A tryptophan flanked by a serine and a glutamate marks this site on the UspA domain protein. It lies on a strand, near a loop and a helix that mixes small nonpolar residues with acidic ones. The binder is a nanobody. All structures and binding changes here are a computational model's predictions, not observations.

Target sequence: MGRIVVGVDGSDQSIKALRWAVRQAELTGDTVEAVNSWEYPATSWASMMPGLPEDFDPQAVATVALNEALEEALGAEGAARVEKVVVIGNAALTLVERSKGAELLVVGARGYSGFKATLLGSVSLHVTQHATCPVTVVHE

Starting nanobody: QLQLVESGGGLVQAGGSLRLSCTASGSTLTMGWFRQGPGKEREFVAVISPKGGFTYYVDSVKGRFTISRDNAKNTLYLQMNSLKSEDTAVYYCAAFDVGWTLKIYWGKGTRVTVSS

Predicted starting complex, target first:
Amino acid sequence: MGRIVVGVDGSDQSIKALRWAVRQAELTGDTVEAVNSWEYPATSWASMMPGLPEDFDPQAVATVALNEALEEALGAEGAARVEKVVVIGNAALTLVERSKGAELLVVGARGYSGFKATLLGSVSLHVTQHATCPVTVVHE
Amino acid sequence: QLQLVESGGGLVQAGGSLRLSCTASGSTLTMGWFRQGPGKEREFVAVISPKGGFTYYVDSVKGRFTISRDNAKNTLYLQMNSLKSEDTAVYYCAAFDVGWTLKIYWGKGTRVTVSS
């Protein structure tokens, strides 16, 4: 039983990538791990996020977004079968690291209007160059 | 640039209800409400996923407050029921751009006063 890793940032392309990964896993008997990765700005978070309460965990924001993406893509039962991973860290490096020992890494491609996207295209370029397992880039 | 404009604040008697609105232009983001009471630090109230399917509330407002959104109108709502004097605060709308680097947009706030 292998592991398929898919990068999810909530974009339409990442949702299509997620659906593709689940279909692939069903055919191969593999599990699916959906990974969302985000990081604080290079400067201290306090100078970039004034007014955010100290007791509020921004990871909760990423978690509600990931849960919604999974449920939209797969329905409630399908989403429950996917392992969800929310990580603080650089997205490209995180996906490369999690691809170690995986059967497949799946990411969405960046569309031609990619300047509105949060750079999944640059993540796709990096992981295709550096991942240690096969990579599938899912296009529209 | 994303702008957030809150409305709906005012004076209300304890036990009453109020509905706050926040108009946001631009992308569909995770959004939330925060508040700052007199002499207190800003605190979290509620957060809602980009399409409204998932929500999370601070314990003190569960069952009394409902966060919702209408993406066709680019509007976030907070329905506040069974209001208490401790709910008196300036309420702030927030939008979270959780791409690969977290960025937060804040509104100017709307004042809610709950009288006994």

Numbering is sequential along each chain rather than by an antibody scheme, and residues are the binder's unless marked as the target's. Each trial modifies the current lead, initially the starting nanobody, and is compared with it.

## Trial 1

Problem: What does S49D+G52N do in the second binding loop, CDR2?

Solution: Computed binding goes down sharply, and no reliable pose emerges. S49 and the backbone of G52 originally hydrogen-bond to target E68. An aspartate may repel that glutamate, or asparagine may crowd the loop.

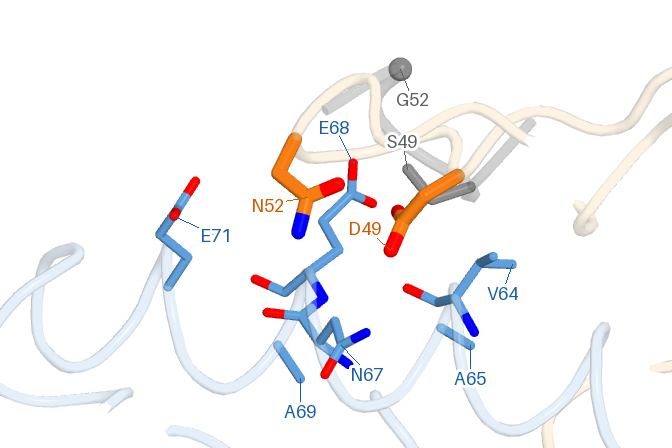
S49D+G52N laid onto the earlier pose, with old side chains gray, new ones orange and target residues, including V64 and E68, blue. In every panel, a dashed line is a polar contact in that particular model; the text follows the consensus of the predictions, so the two can differ.

## Trial 2

Problem: How does P50H fare in the same loop?

Solution: It comes out ahead in the prediction and becomes the current lead. Proline's contact with target A65 gives way to a backbone hydrogen bond to target E68. The gain plausibly comes from the backbone NH, which proline lacks.

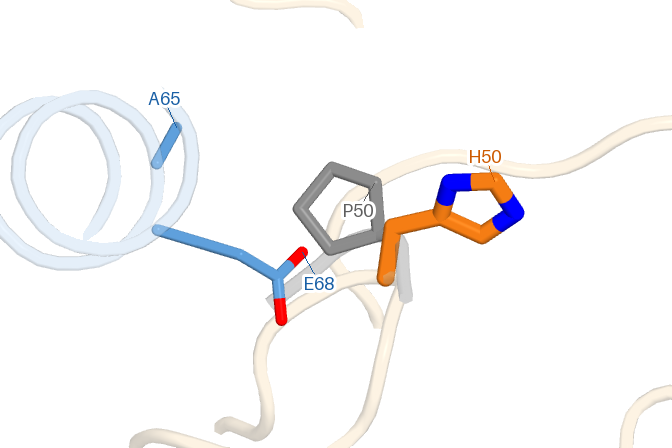
P50H beside target A65 and E68.

## Trial 3

Problem: What follows from W100T in the third loop, CDR3?

Solution: The replacement is expected to hurt. Tryptophan rests against target G7, V8, D9, A91 and V123. Threonine keeps the backbone hydrogen bond with target E39 but loses that packing, suggesting that the large ring matters.

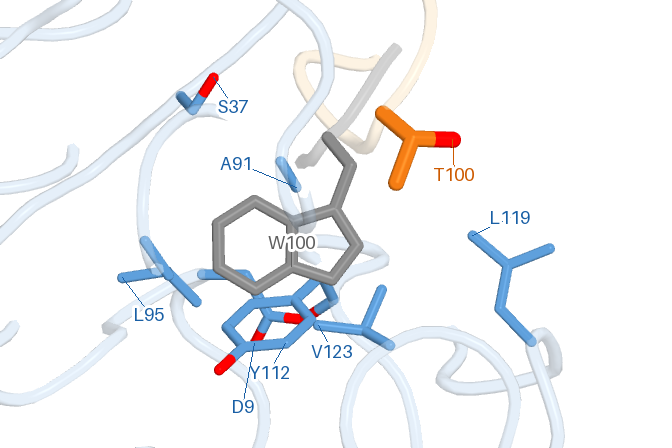
W100T with target D9, A91 and V123.

## Trial 4

Problem: Does K103Y, further along CDR3, change anything?

Solution: Computed binding goes up, and Y103 is kept. Lysine has no stable partner, whereas tyrosine lies against target P41. Aromatic rings pair well with proline, which may explain the gain.

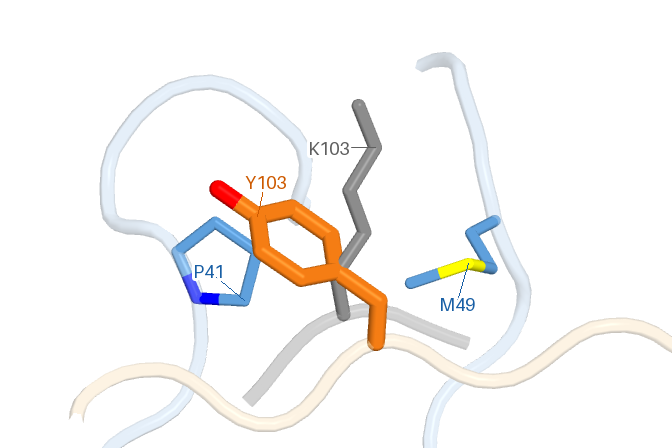
K103Y near target P41 and M49.

## Trial 5

Problem: What happens with S49K+G52L+D97L+Y103P, spanning CDR2 and CDR3?

Solution: The set is computed to be strongly unfavorable, with no dependable pose. It removes side chains that hydrogen-bond to target E68 (S49) and target Y112 (D97), along with the ring against target P41. No single replacement can be blamed.

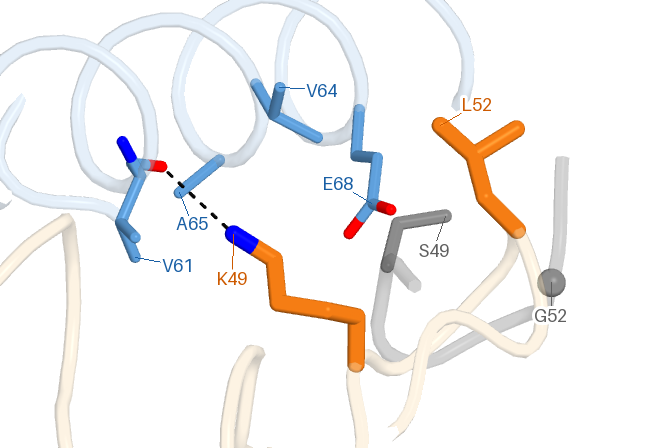
S49K+G52L from this set, with target V64, A65 and E68.

## Trial 6

Problem: How does T30L fare in the first loop, CDR1?

Solution: It falls far behind in the prediction, leaving the pose uncertain. Threonine only grazes target V61, V64 and A65, so the longer leucine may not fit against the helix in this setting.

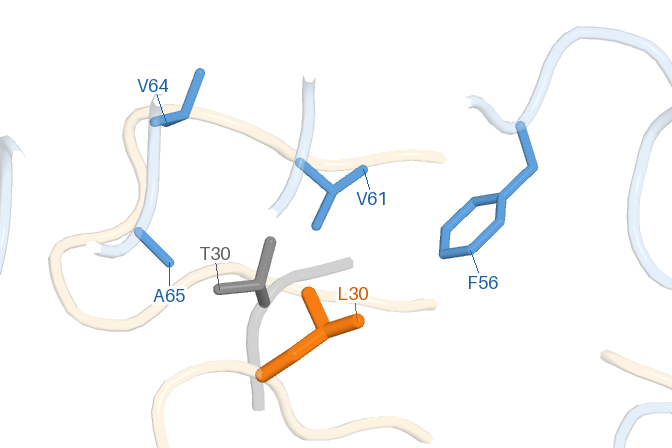
T30L with target V61, V64 and A65.

## Trial 7

Problem: What about T30F at the same position?

Solution: Computed binding goes down. Phenylalanine reaches target V61 and V64, but the binder shifts, and framework residues F34 and F44 lose target F56. The extra bulk seems to buy local contact at a cost elsewhere.

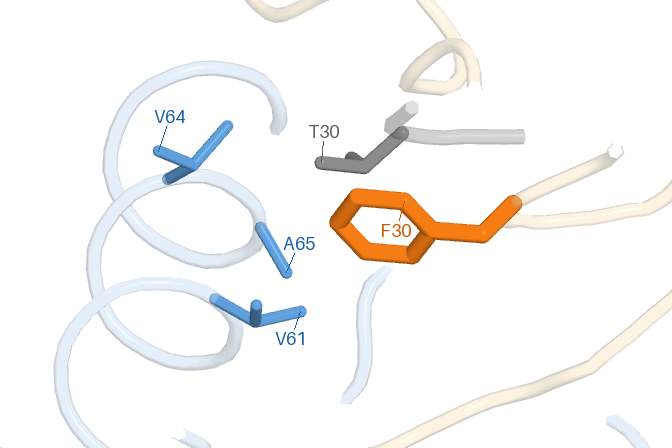
T30F beside target V61, V64 and A65.

## Trial 8

Problem: What is the effect of F54H+V98M+W100H+I104M, across CDR2 and CDR3?

Solution: Together they are expected to hurt. H54 adds a hydrogen bond to target E71, M98 reaches target W38 and M104 reaches target M49. However, H100 retains only target A91 from the tryptophan's packing, a likely but unisolated cause.

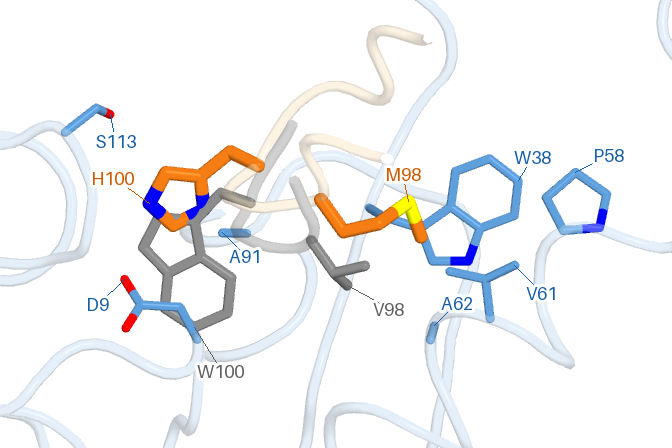
W100H+V98M from this set, with target D9, W38, A62 and A91.

## Trial 9

Problem: How does I104L, late in CDR3, compare?

Solution: Computed binding is about level, and the current lead keeps I104. Contact moves from target L52 to target W45, apparently an even trade between nonpolar partners.

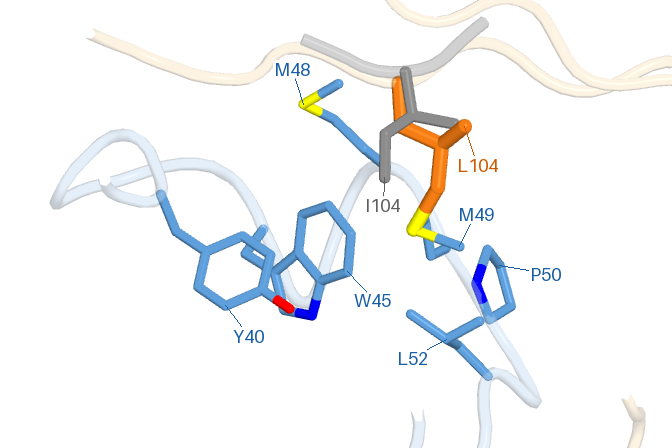
I104L with target W45, M49 and L52.

## Trial 10

Problem: What does T101F+L102F do in the middle of CDR3?

Solution: The pair is computed to be favorable and joins the current lead. F101 keeps target P41 and adds target E39. F102 preserves leucine's backbone bond and its contacts with target W38 and Y40, while extending to target F56, P58 and V61. Fuller coverage of this nonpolar patch probably helps, though neither replacement is tested alone.

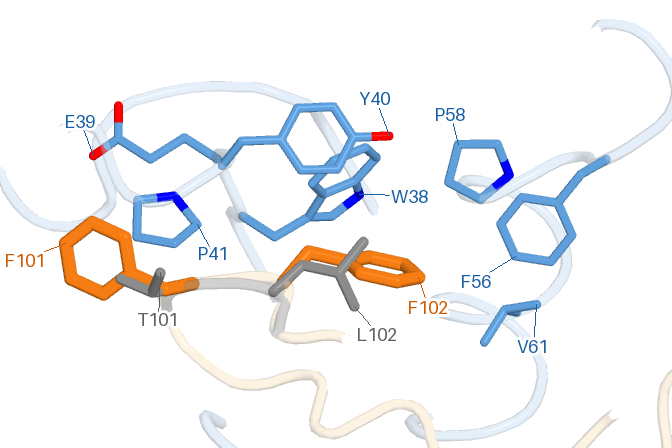
T101F+L102F among target W38, E39, P41 and F56.

## Trial 11

Problem: Where does G99N+W100H, also in CDR3, leave the design?

Solution: Far behind in the prediction. N99 touches target Y112 but lacks glycine's backbone bond to target N36. H100 keeps the bond with target E39 and sheds the tryptophan's packing. Either loss could contribute.

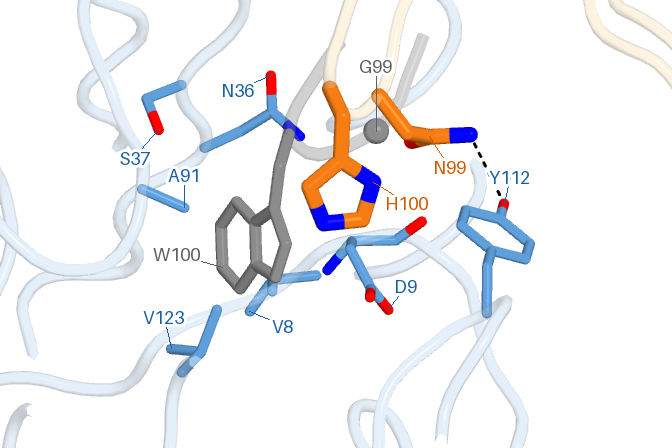
G99N+W100H with target D9, N36, A91 and Y112.

## Trial 12

Problem: How does T30L behave with F101 and F102 present?

Solution: Computed binding again goes down steeply. Leucine meets target V64 and A65 in place of threonine's partner, target V61, while F44 and V58 lose target D55. These contacts do not explain so large a drop.

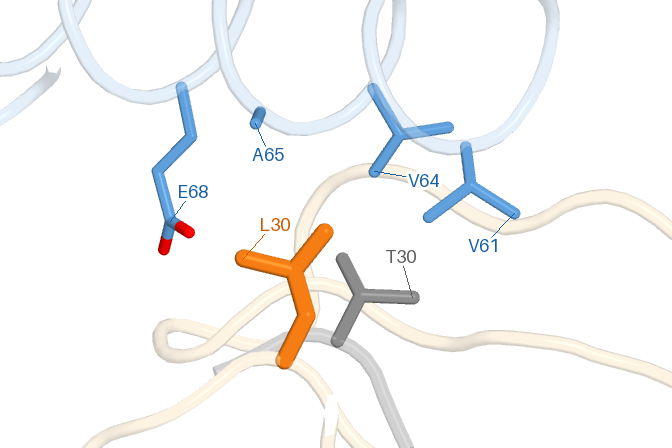
T30L near target V61, V64, A65 and E68.

## Trial 13

Problem: What follows from I104A in CDR3?

Solution: It is computed to be unfavorable. Isoleucine leans on target L52, whereas alanine merely brushes target M48, and F102 loses target F56. Since leucine is tolerated earlier, this position seems to need nonpolar bulk.

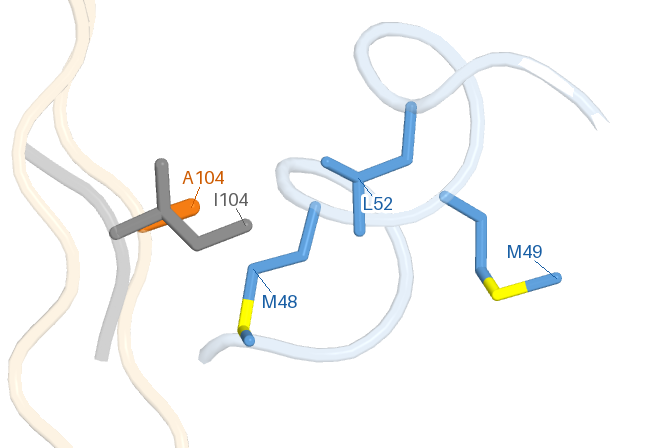
I104A with target M48, M49 and L52.

## Trial 14

Problem: How does G53A+D97S+F101H+Y103N fare across CDR2 and CDR3?

Solution: The combination is expected to hurt badly. A53 gains a backbone bond to target E68, and S97 gives up a faint contact with target Y112. Perhaps more important, H101 leaves target P41 and N103 hardly reaches it, stripping away its aromatic cover.

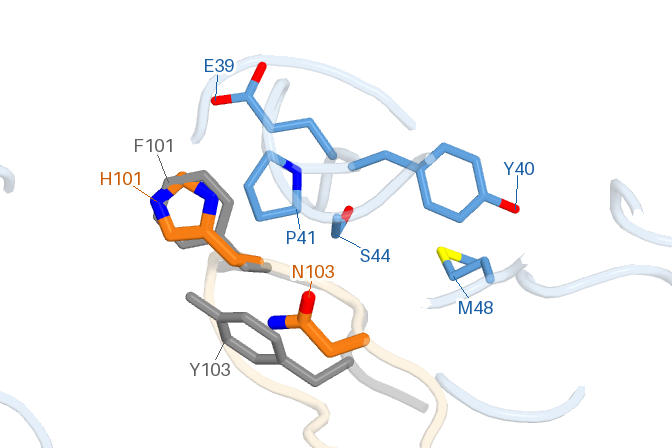
F101H+Y103N from this set, beside target E39 and P41.

## Trial 15

Problem: What happens with F101Y+F102P in CDR3?

Solution: Computed binding goes down greatly. Y101 trades packing against target E39 and P41 for a hydrogen bond to target S122. P102 touches only target W38 and, having no backbone NH, loses the bond with target E39. Proline is the likelier cause, though it is not isolated.

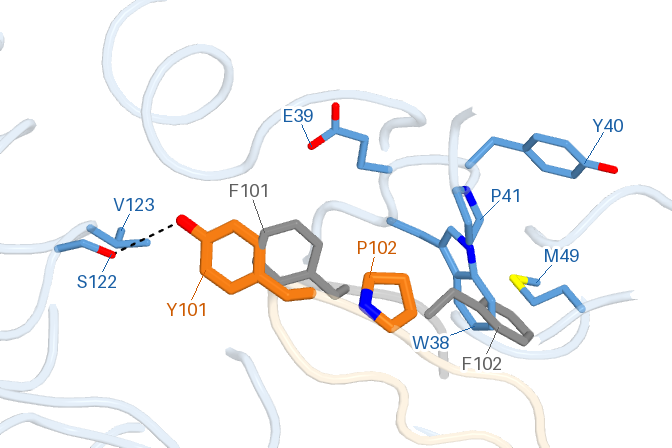
F101Y+F102P with target W38, E39, P41 and S122.

## Trial 16

Problem: What does T28R+T30L+G52A+F54L do across CDR1 and CDR2?

Solution: It comes out ahead in the prediction and becomes the current lead. R28, like T28, has no lasting contact. A52 makes a backbone bond to target E68 and touches target E71. Position 54 moves from target V64 to target N67 and E71, while L30 takes target V64 and A65. The smaller L54 may make room for L30, which alone is computed to hurt, but credit belongs to the whole set.

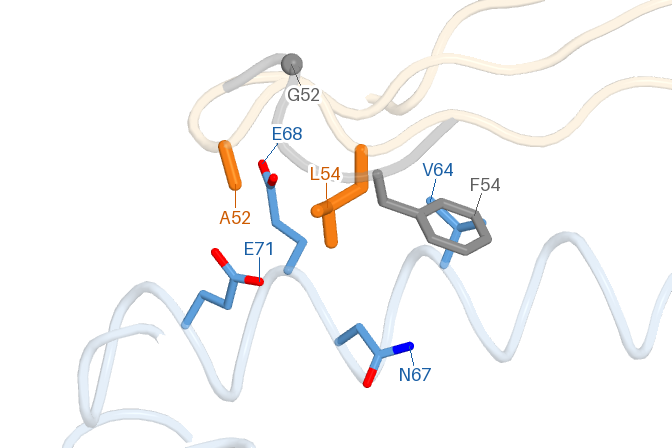
G52A+F54L with target V64, N67, E68 and E71, the old binder laid onto the new pose.

## Trial 17

Problem: What is the effect of L30T+L54F+D97K+F101T, involving all three loops?

Solution: It is computed to be highly unfavorable. T30 returns to target V61 and F54 to target V64, and A52 loses its bond to target E68. K97 meets target Y112, while T101 keeps target P41 but loses target E39. The cost may be shared between helix and strand contacts.

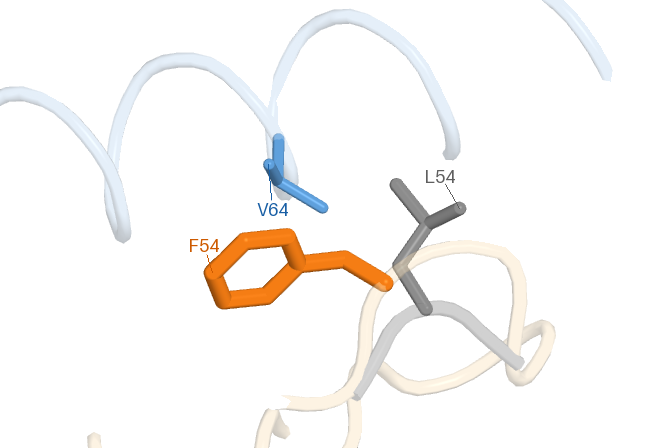
L54F from this set beside target V64, the old binder laid onto the new pose.

## What the predictions favor

The best design is that of trial 16, far ahead of the start in predicted binding. It carries T28R+T30L+P50H+G52A+F54L+T101F+L102F+K103Y, and its interface is modelled with confidence.

Final nanobody: QLQLVESGGGLVQAGGSLRLSCTASGSRLLMGWFRQGPGKEREFVAVISHKAGLTYYVDSVKGRFTISRDNAKNTLYLQMNSLKSEDTAVYYCAAFDVGWFFYIYWGKGTRVTVSS

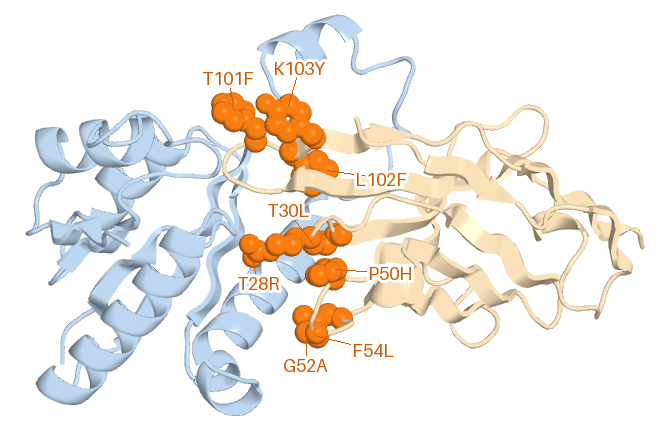
The final complex, with the target pale blue, the binder pale orange and side chains that differ from the start as orange spheres.

The predictions favor an aromatic CDR3 whose backbone pairs with target E39 at positions 100 and 102. They favor tryptophan at 100, phenylalanine at 102 against the patch around target W38, aromatic rings at 101 and 103 beside target P41, and isoleucine or leucine at 104.

Along the helix, they favor offering target E68 hydrogen bonds from S49 and the backbone of positions 50 to 52. Leucine at 30 is favored only in the company of R28, A52 and L54.

They disfavor shrinking 100 or 104 and enlarging 30 alone. Combinations that put a charge at 49 or proline at 102 or 103 are also expected to hurt, although those replacements are never tested singly.